# Editing a minibinder against archaeal Rpo4

The target is DNA-directed RNA polymerase subunit Rpo4 from a Thermoproteota archaeon: MEEVKGSRRPISLPEAKEILDRVWSTREEEDLEITQRSIRDYVRRFSKINADKARKLVKFLVEEVGISEKHAIQLVNIVPLTRDEIRVFLFKDYPLLTGEKYDEILRALKAAIEAS

The starting binder is a 93-residue minibinder: GDEEELEREALRVMEELEKRGFKVTAERERDEDFDNFIINVYDDDGKLIGTFLFILLRVDGEEYYIPFYRGASDEAMELADSILDIVDEEDAQ

Co-folded model of the target and the binder:
């Protein structure tokens, strides 16, 4: 029986950056293909927090806040820093989240970016 | 396989964006270590308003999927999220 389509475990941009930095850091610029440089530069540009903080934050958002892994990864990738921005991502799917939960999310995001 | 699934998802995202009147460009970059689609979304003035990135990354015998989208404004980010929700719902059916 095939697994559900799109069920492969996703990772965040900071985790991708950690992987690419590990795998490709020993290679010279001339040894990377144009396409490899493109994706490396893209994940470096848009990754805002370190991978350890990203993993812990996804876990907190899923386990303590109760949102899906997909939404948690998007929050970690984008790191919105105001309540209104967070609400844009979550309101449709989580209309019952309390203001206190939004404050918890906001504090966690701010702490992750400051520690990075 | 997984590469065909990635292509199918990216194409559906592009189709939905075009239906909504956006201009899109796409590149597919792949080798033994990764396969990815980069979809840039532009308004009528040619301003970049959002980017979708779908990466399949192969490292040390493991395979990772990195979905990412980014809007330039709250409205663009809401658009991106709604597109992905539609695509995800169709896959779950």
């Amino acid at each position: 029986m095939e697994e559900v389509k799109g069920s492969r475990r996703p990772i965040s941009l900071p985790e991708a950056k950690e992987i690419l930095d590990r795998v490709w850091s020993t290679r010279e610029e001339e040894d990377l293909e144009i396409t490899q440089r493109s994706i490396r530069d893209y994940v470096r540009r848009f990754s805002k927090i370190n991978a350890d903080k990203a993993r812990k934050l996804v876990k907190f958002l899923v386990e303590e806040v109760g949102i899906s892994e997909k939404h948690a990864i998007q929050l970690v990738n984008i790191v919105p820093l105001t309540r209104d921005e967070i609400r844009v991502f979550l309101f449709k799917d989580y209309p019952l989240l309390t203001g206190e939960k939004y404050d918890e999310i906001l504090r966690a995001l701010k702490a992750a970016i400051e520690a990075s | 396989g997984d590469e065909e699934e990635l292509e199918r998802e990216a194409l559906r995202v592009m189709e939905e964006l075009e239906k909504r009147g956006f201009k899109v460009t796409a590149e597919r970059e792949r080798d033994e270590d990764f396969d990815n689609f980069i979809i840039n979304v532009y308004d009528d003035d040619g301003k970049l308003i959002g980017t979708f990135l779908f990466i399949l990354l192969r490292v040390d015998g493991e395979e990772y999927y990195i979905p990412f989208y980014r809007g330039a404004s709250d409205e663009a980010m809401e658009l991106a999220d709604s597109i992905l929700d539609i695509v995800d719902e169709e896959d779950a059916q």

The site includes the target's N-terminal loop around R8 and I11, a helical surface bearing L13, I19, I39, Y42 and F46, and a neighboring patch with K70, Q74, F89 and D93. The binder meets it mainly with a four-stranded sheet and its second helix.

All structures and binding outcomes here are computed, not measured. Each trial edits the incumbent, meaning the best design so far, and is compared with it.

## Trial 1: D33→E

Binder D33 sits in a loop, just brushing target W24 and Q36. D33→E makes predicted binding no different. The longer side chain hydrogen-bonds to target W24 and forms a salt bridge with R27, but such pairings may only repay the cost of shedding water. The starting design stays.

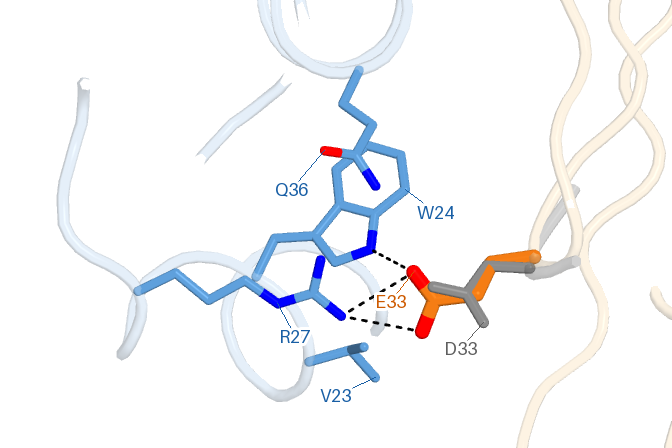
D33→E near target W24 and R27, with the old side chain gray, the new one orange and target residues blue. These views use one predicted model apiece and draw its polar contacts as dashes; a bond that most other predictions lack is treated as absent in the text.

## Trial 2: D2→E/E78→D

Binder D2, in the first helix, forms a salt bridge with target R8, while E78, in the second, grazes target V88 and K92. Bottom line on D2→E/E78→D: predicted binding is unaffected. E2 keeps the bridge and D78 remains marginal, as might be expected when both charges are preserved. Neither edit is kept.

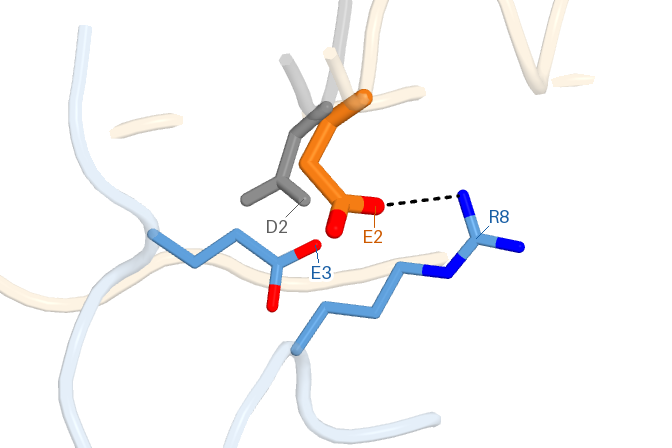
D2→E beside target E3 and R8.

## Trial 3: D81→K

Binder D81, in the second helix, lies close to another negative charge, target D93. Predicted binding with D81→K improves. The lysine bridges to D93, lays its chain against target V88 and F89, and hydrogen-bonds to the F89 backbone. Turning repulsion into attraction, with some packing added, is the likely reason. K81 enters the incumbent.

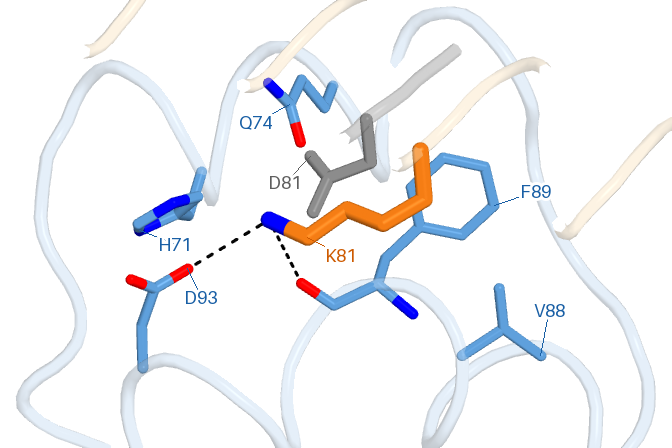
D81→K among target V88, F89 and D93.

## Trial 4: T51→R

Binder T51, on the third strand, has no consistent contact with the target. Within the binder, the T51→R change decreases its predicted affinity for the target. The arginine only skims target Y42, so the contacts say little about why. A large charged group with no partner may be a liability here. T51 stays.

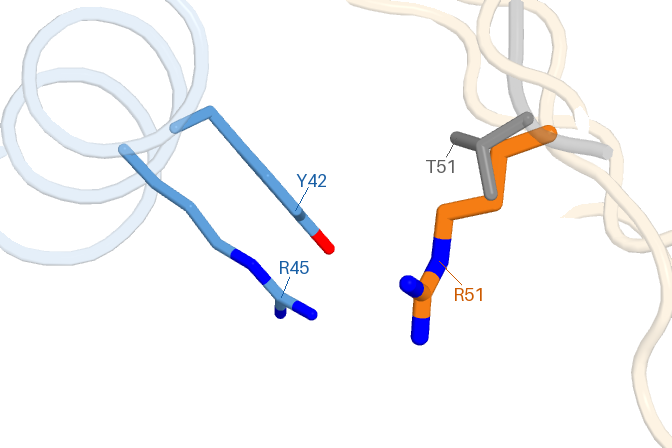
T51→R near target Y42 and R45.

## Trial 5: Y65→S

Binder Y65, on the fourth strand, rests against target R8 and makes backbone-to-backbone hydrogen bonds with R9 and I11. Introduce Y65→S and what you get is no shift in predicted binding. Serine keeps all these contacts, suggesting that the main chain matters more here than the ring. The incumbent is unchanged.

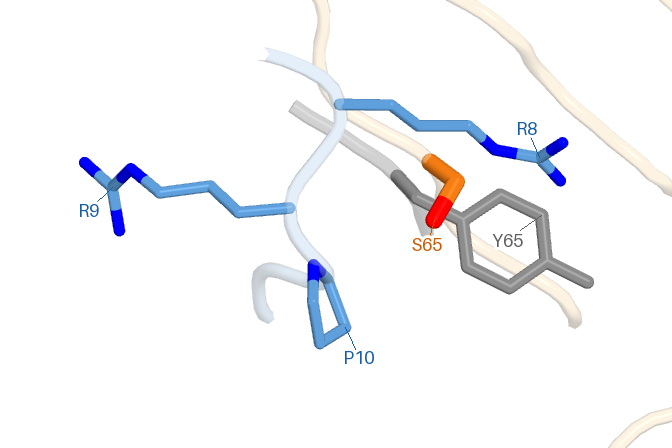
Y65→S alongside target R8, R9 and P10.

## Trial 6: D31→G/D91→A

Binder D31, in a loop, hydrogen-bonds to target Q36, and D91, late in the second helix, pairs with target K70. D31→G/D91→A is neutral for predicted binding. Both interactions vanish, while binder D33 picks up a hydrogen bond to target W24. The lost contacts are either minor or compensated. Neither edit carries forward.

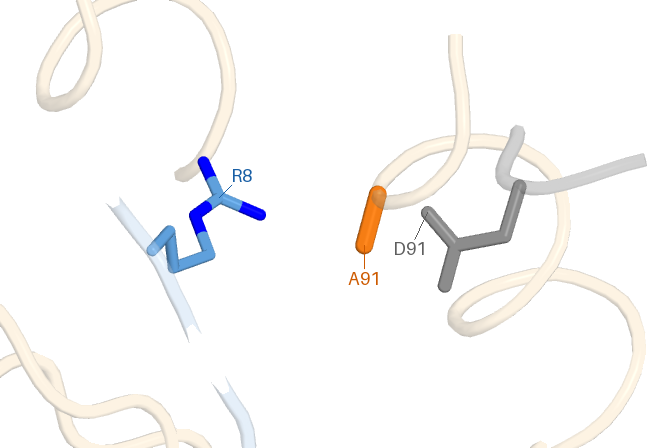
D91→A with target R8, the old binder laid onto the new pose.

## Trial 7: L84→D/D88→Q

On the binder's second helix, L84 leans on target Q74 and D88 forms a salt bridge with target K70. L84→D/D88→Q makes predicted binding weaker. D84 takes over the bridge and hydrogen-bonds to Q74, but Q88 hardly reaches K70, and binder E78 and K81 lose packing on target V88 and F89 respectively. The helix may sit less snugly, though neither edit can be blamed alone. Both are dropped.

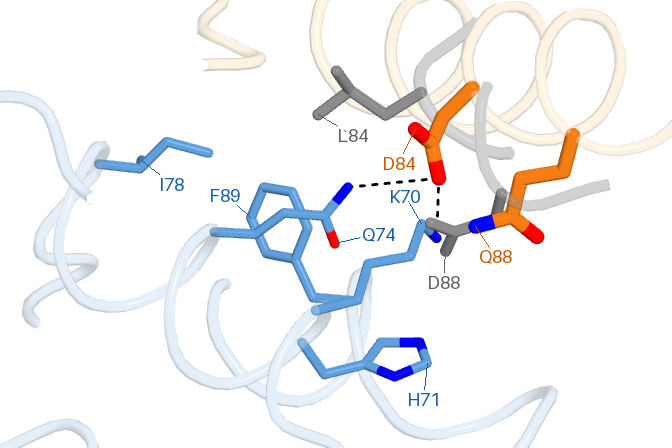
L84→D/D88→Q near target K70, Q74 and F89.

## Trial 8: I38→Y/K81→Y

Binder I38, on the second strand, lightly touches target Y42, while K81 contacts target V88, F89 and D93. Bottom line on I38→Y/K81→Y: poorer predicted binding. Y38 merely grazes target S38. Y81 packs against target H71 and F89 and keeps the hydrogen bond to the F89 backbone, but cannot form the D93 salt bridge. That loss is a plausible cause, although Y38 may contribute. The incumbent stands.

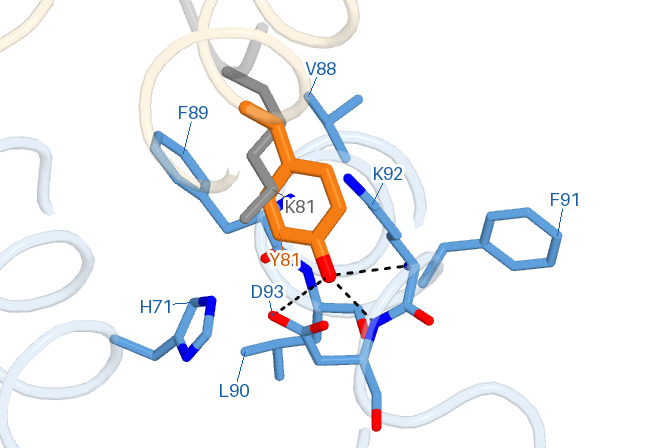
K81→Y among target H71, F89 and D93.

## Trial 9: E5→D

Binder E5, in the first helix, makes only glancing contact with target R8. Predicted binding with E5→D holds. Aspartate carries the same charge and is just as peripheral, so there is probably little to gain or lose. E5 stays.

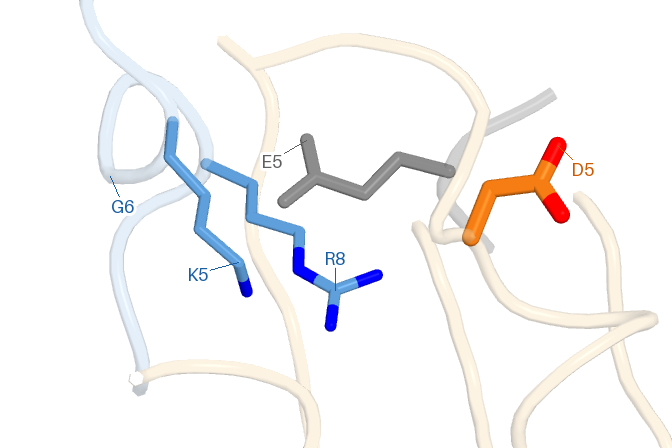
E5→D near target K5, G6 and R8.

## Trial 10: I55→W/D85→E

Binder I55, on the third strand, packs against target I39. D85, on the second helix, bridges to target K92 while lying near the like-charged D93. Within the binder, the I55→W/D85→E change sharply decreases its predicted affinity for the target. The complex can no longer be placed reliably, so new contacts cannot be read. Tryptophan crowding a snug hydrophobic spot is a reasonable guess, but the edits are not separated. Both are discarded.

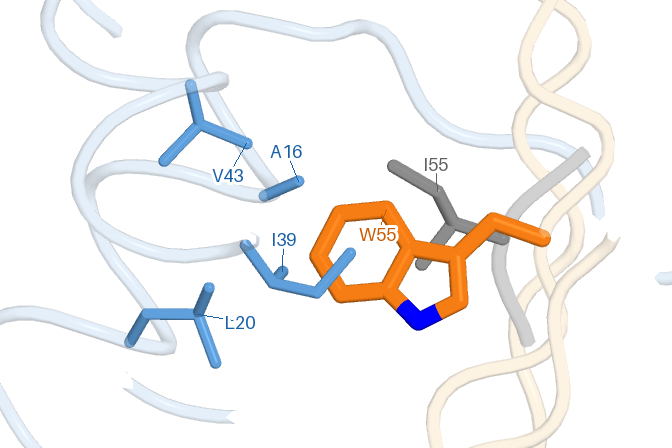
I55→W with target A16, L20, I39 and V43.

## Trial 11: D33→E/N36→Y

Binder D33 now brushes target V23 and R27, and N36, on the second strand, lies against target I39. Introduce D33→E/N36→Y and what you get is an improvement in predicted binding. E33 again engages target W24 and R27, while Y36 packs on I39, where a ring should suit better than an amide. D33→E alone was neutral, which points toward Y36, but that test preceded K81 and the edits could cooperate. Both join the incumbent.

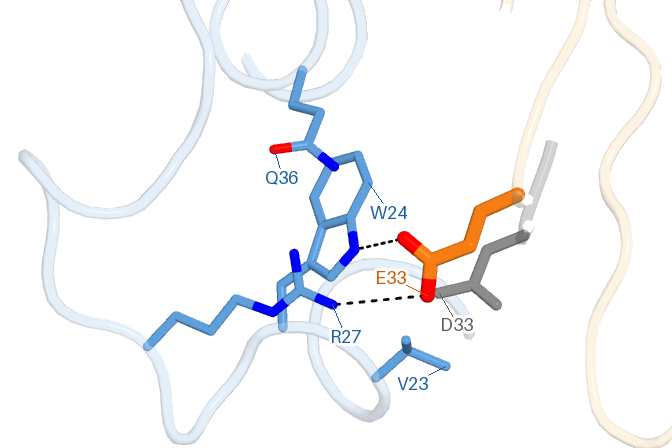
D33→E near target V23, W24, R27 and Q36.

## Trial 12: I66→T/R70→D

On the binder's fourth strand, I66 nestles against target I11, L13 and A16, and R70 lies on target F46. I66→T/R70→D is favorable for predicted binding. T66 still packs on I11 and L13, and adds hydrogen bonds to target N77 and the I11 backbone. Threonine's branched shape and hydroxyl may suit this partly polar pocket. D70 still touches F46, and its share of the gain is unknown. Both are kept.

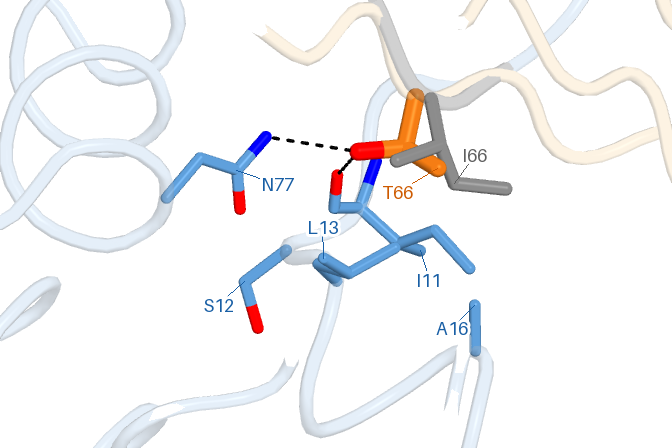
I66→T among target I11, L13, A16 and N77.

## Trial 13: E63→V/E78→M

Binder E63, on the fourth strand, packs on target R8 and pairs its backbone with R9. E78 rests on target V88. E63→V/E78→M makes predicted binding stronger. V63 stays against R8, without the backbone bond in this model, and M78 offers V88 a better-matched nonpolar partner. Elsewhere, binder T51 and L53 engage target Y42, and E33 loses its salt bridge, so the gain may involve a broader resettling. Both edits carry forward.

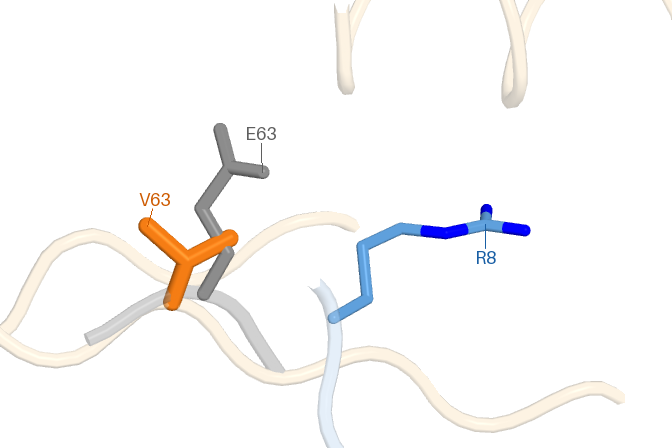
E63→V next to target R8.

## Trial 14: F34→N/V63→Q

Binder F34, on the second strand, fits among target W24, T35, Q36 and I39, while V63 touches target R8. Bottom line on F34→N/V63→Q: much poorer predicted binding. N34 scarcely reaches target L20 and W24, and binder T51, L53 and V59 also lose packing. Q63 keeps the R8 contact and regains the backbone bond to R9. Losing the aromatic anchor therefore looks the likelier cause, though it is not tested alone. Neither edit is kept.

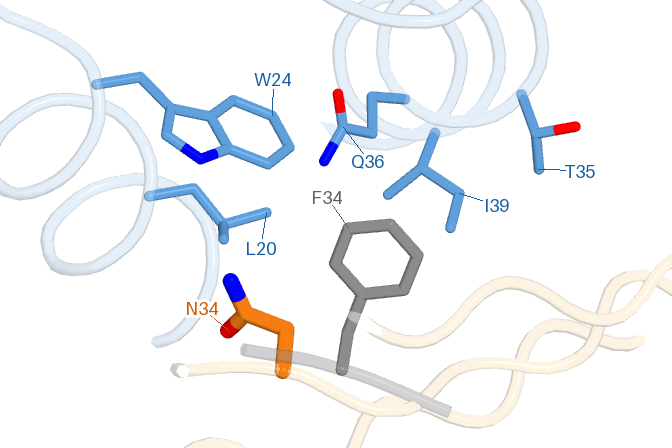
F34→N among target W24, T35, Q36 and I39.

## Trial 15: Y69→F

Binder Y69, on the fourth strand, packed against target Q74 and F89 at the start, but in the incumbent it only grazes I78. Predicted binding with Y69→F improves. The ring settles back onto Q74 and F89, perhaps because it no longer has a hydroxyl to bury. The binder's G1 and D2 also gain hydrogen bonds to the target's N-terminal backbone, a distant effect with no clear explanation. F69 enters the incumbent.

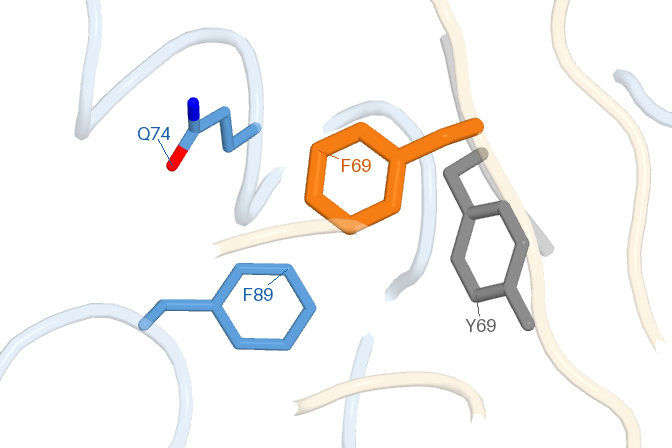
Y69→F beside target Q74 and F89.

## Trial 16: D2→A

Binder D2 now lies against target G6 and hydrogen-bonds to the backbone of S7 and R8. Within the binder, the D2→A change greatly decreases its predicted affinity for the target. Alanine touches R8 but cannot make those bonds, and binder G1, E27 and T51 lose hydrogen bonds too. Since glutamate was tolerated earlier, a carboxylate here probably helps hold the target's loop. D2 stays.

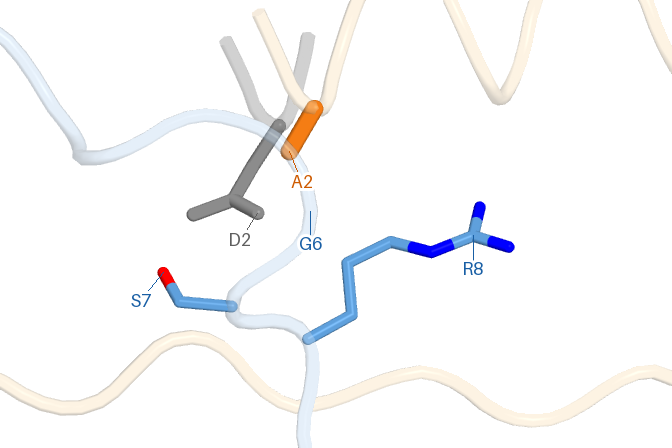
D2→A beside target G6, S7 and R8.

## The resulting design

The overall best is the design from trial 15, carrying D33→E/N36→Y/E63→V/I66→T/Y69→F/R70→D/E78→M/D81→K. It is predicted to bind far better than the start, with a confidently modelled interface.

Its sequence is: GDEEELEREALRVMEELEKRGFKVTAERERDEEFDYFIINVYDDDGKLIGTFLFILLRVDGEVYYTPFFDGASDEAMMLAKSILDIVDEEDAQ

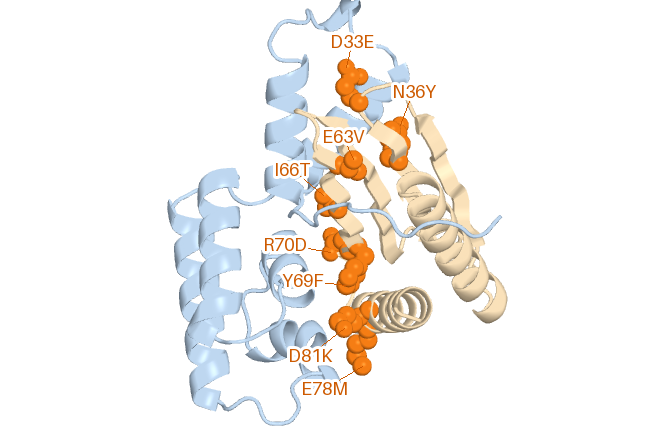
The whole final complex, with the target pale blue, the binder pale orange and side chains that differ from the start as orange spheres.

## What this target wants

The predictions favor a largely hydrophobic sheet against the target's helices. Binder F34, Y36, L53 and I55 surround target I39, L57 and V59 cover target I19, and F68 spans target L13, Y42 and F46, although several of these positions were never varied. Binder F69, M77 and M78 extend the nonpolar surface over target I78, V88 and F89.

Around that core, the predictions favor specific polar partners: an acid at binder position 2 for the target's N-terminal loop, and lysine at 81 opposite target D93. The fourth strand pairs its backbone with target R9 and I11, and tolerates serine at 65. Threonine at 66 and valine at 63 belong to favored pairs of edits, so their individual value is uncertain.

The clearest things to avoid are alanine at binder position 2, arginine at 51, aspartate at 81 and tyrosine's hydroxyl at 69. On evidence from paired edits, also be wary of a small polar residue at 34, extra bulk at 55, tyrosines at 38 and 81, and trading L84 and D88 for aspartate and glutamine. Simply lengthening or shortening a peripheral acid brings no predicted gain.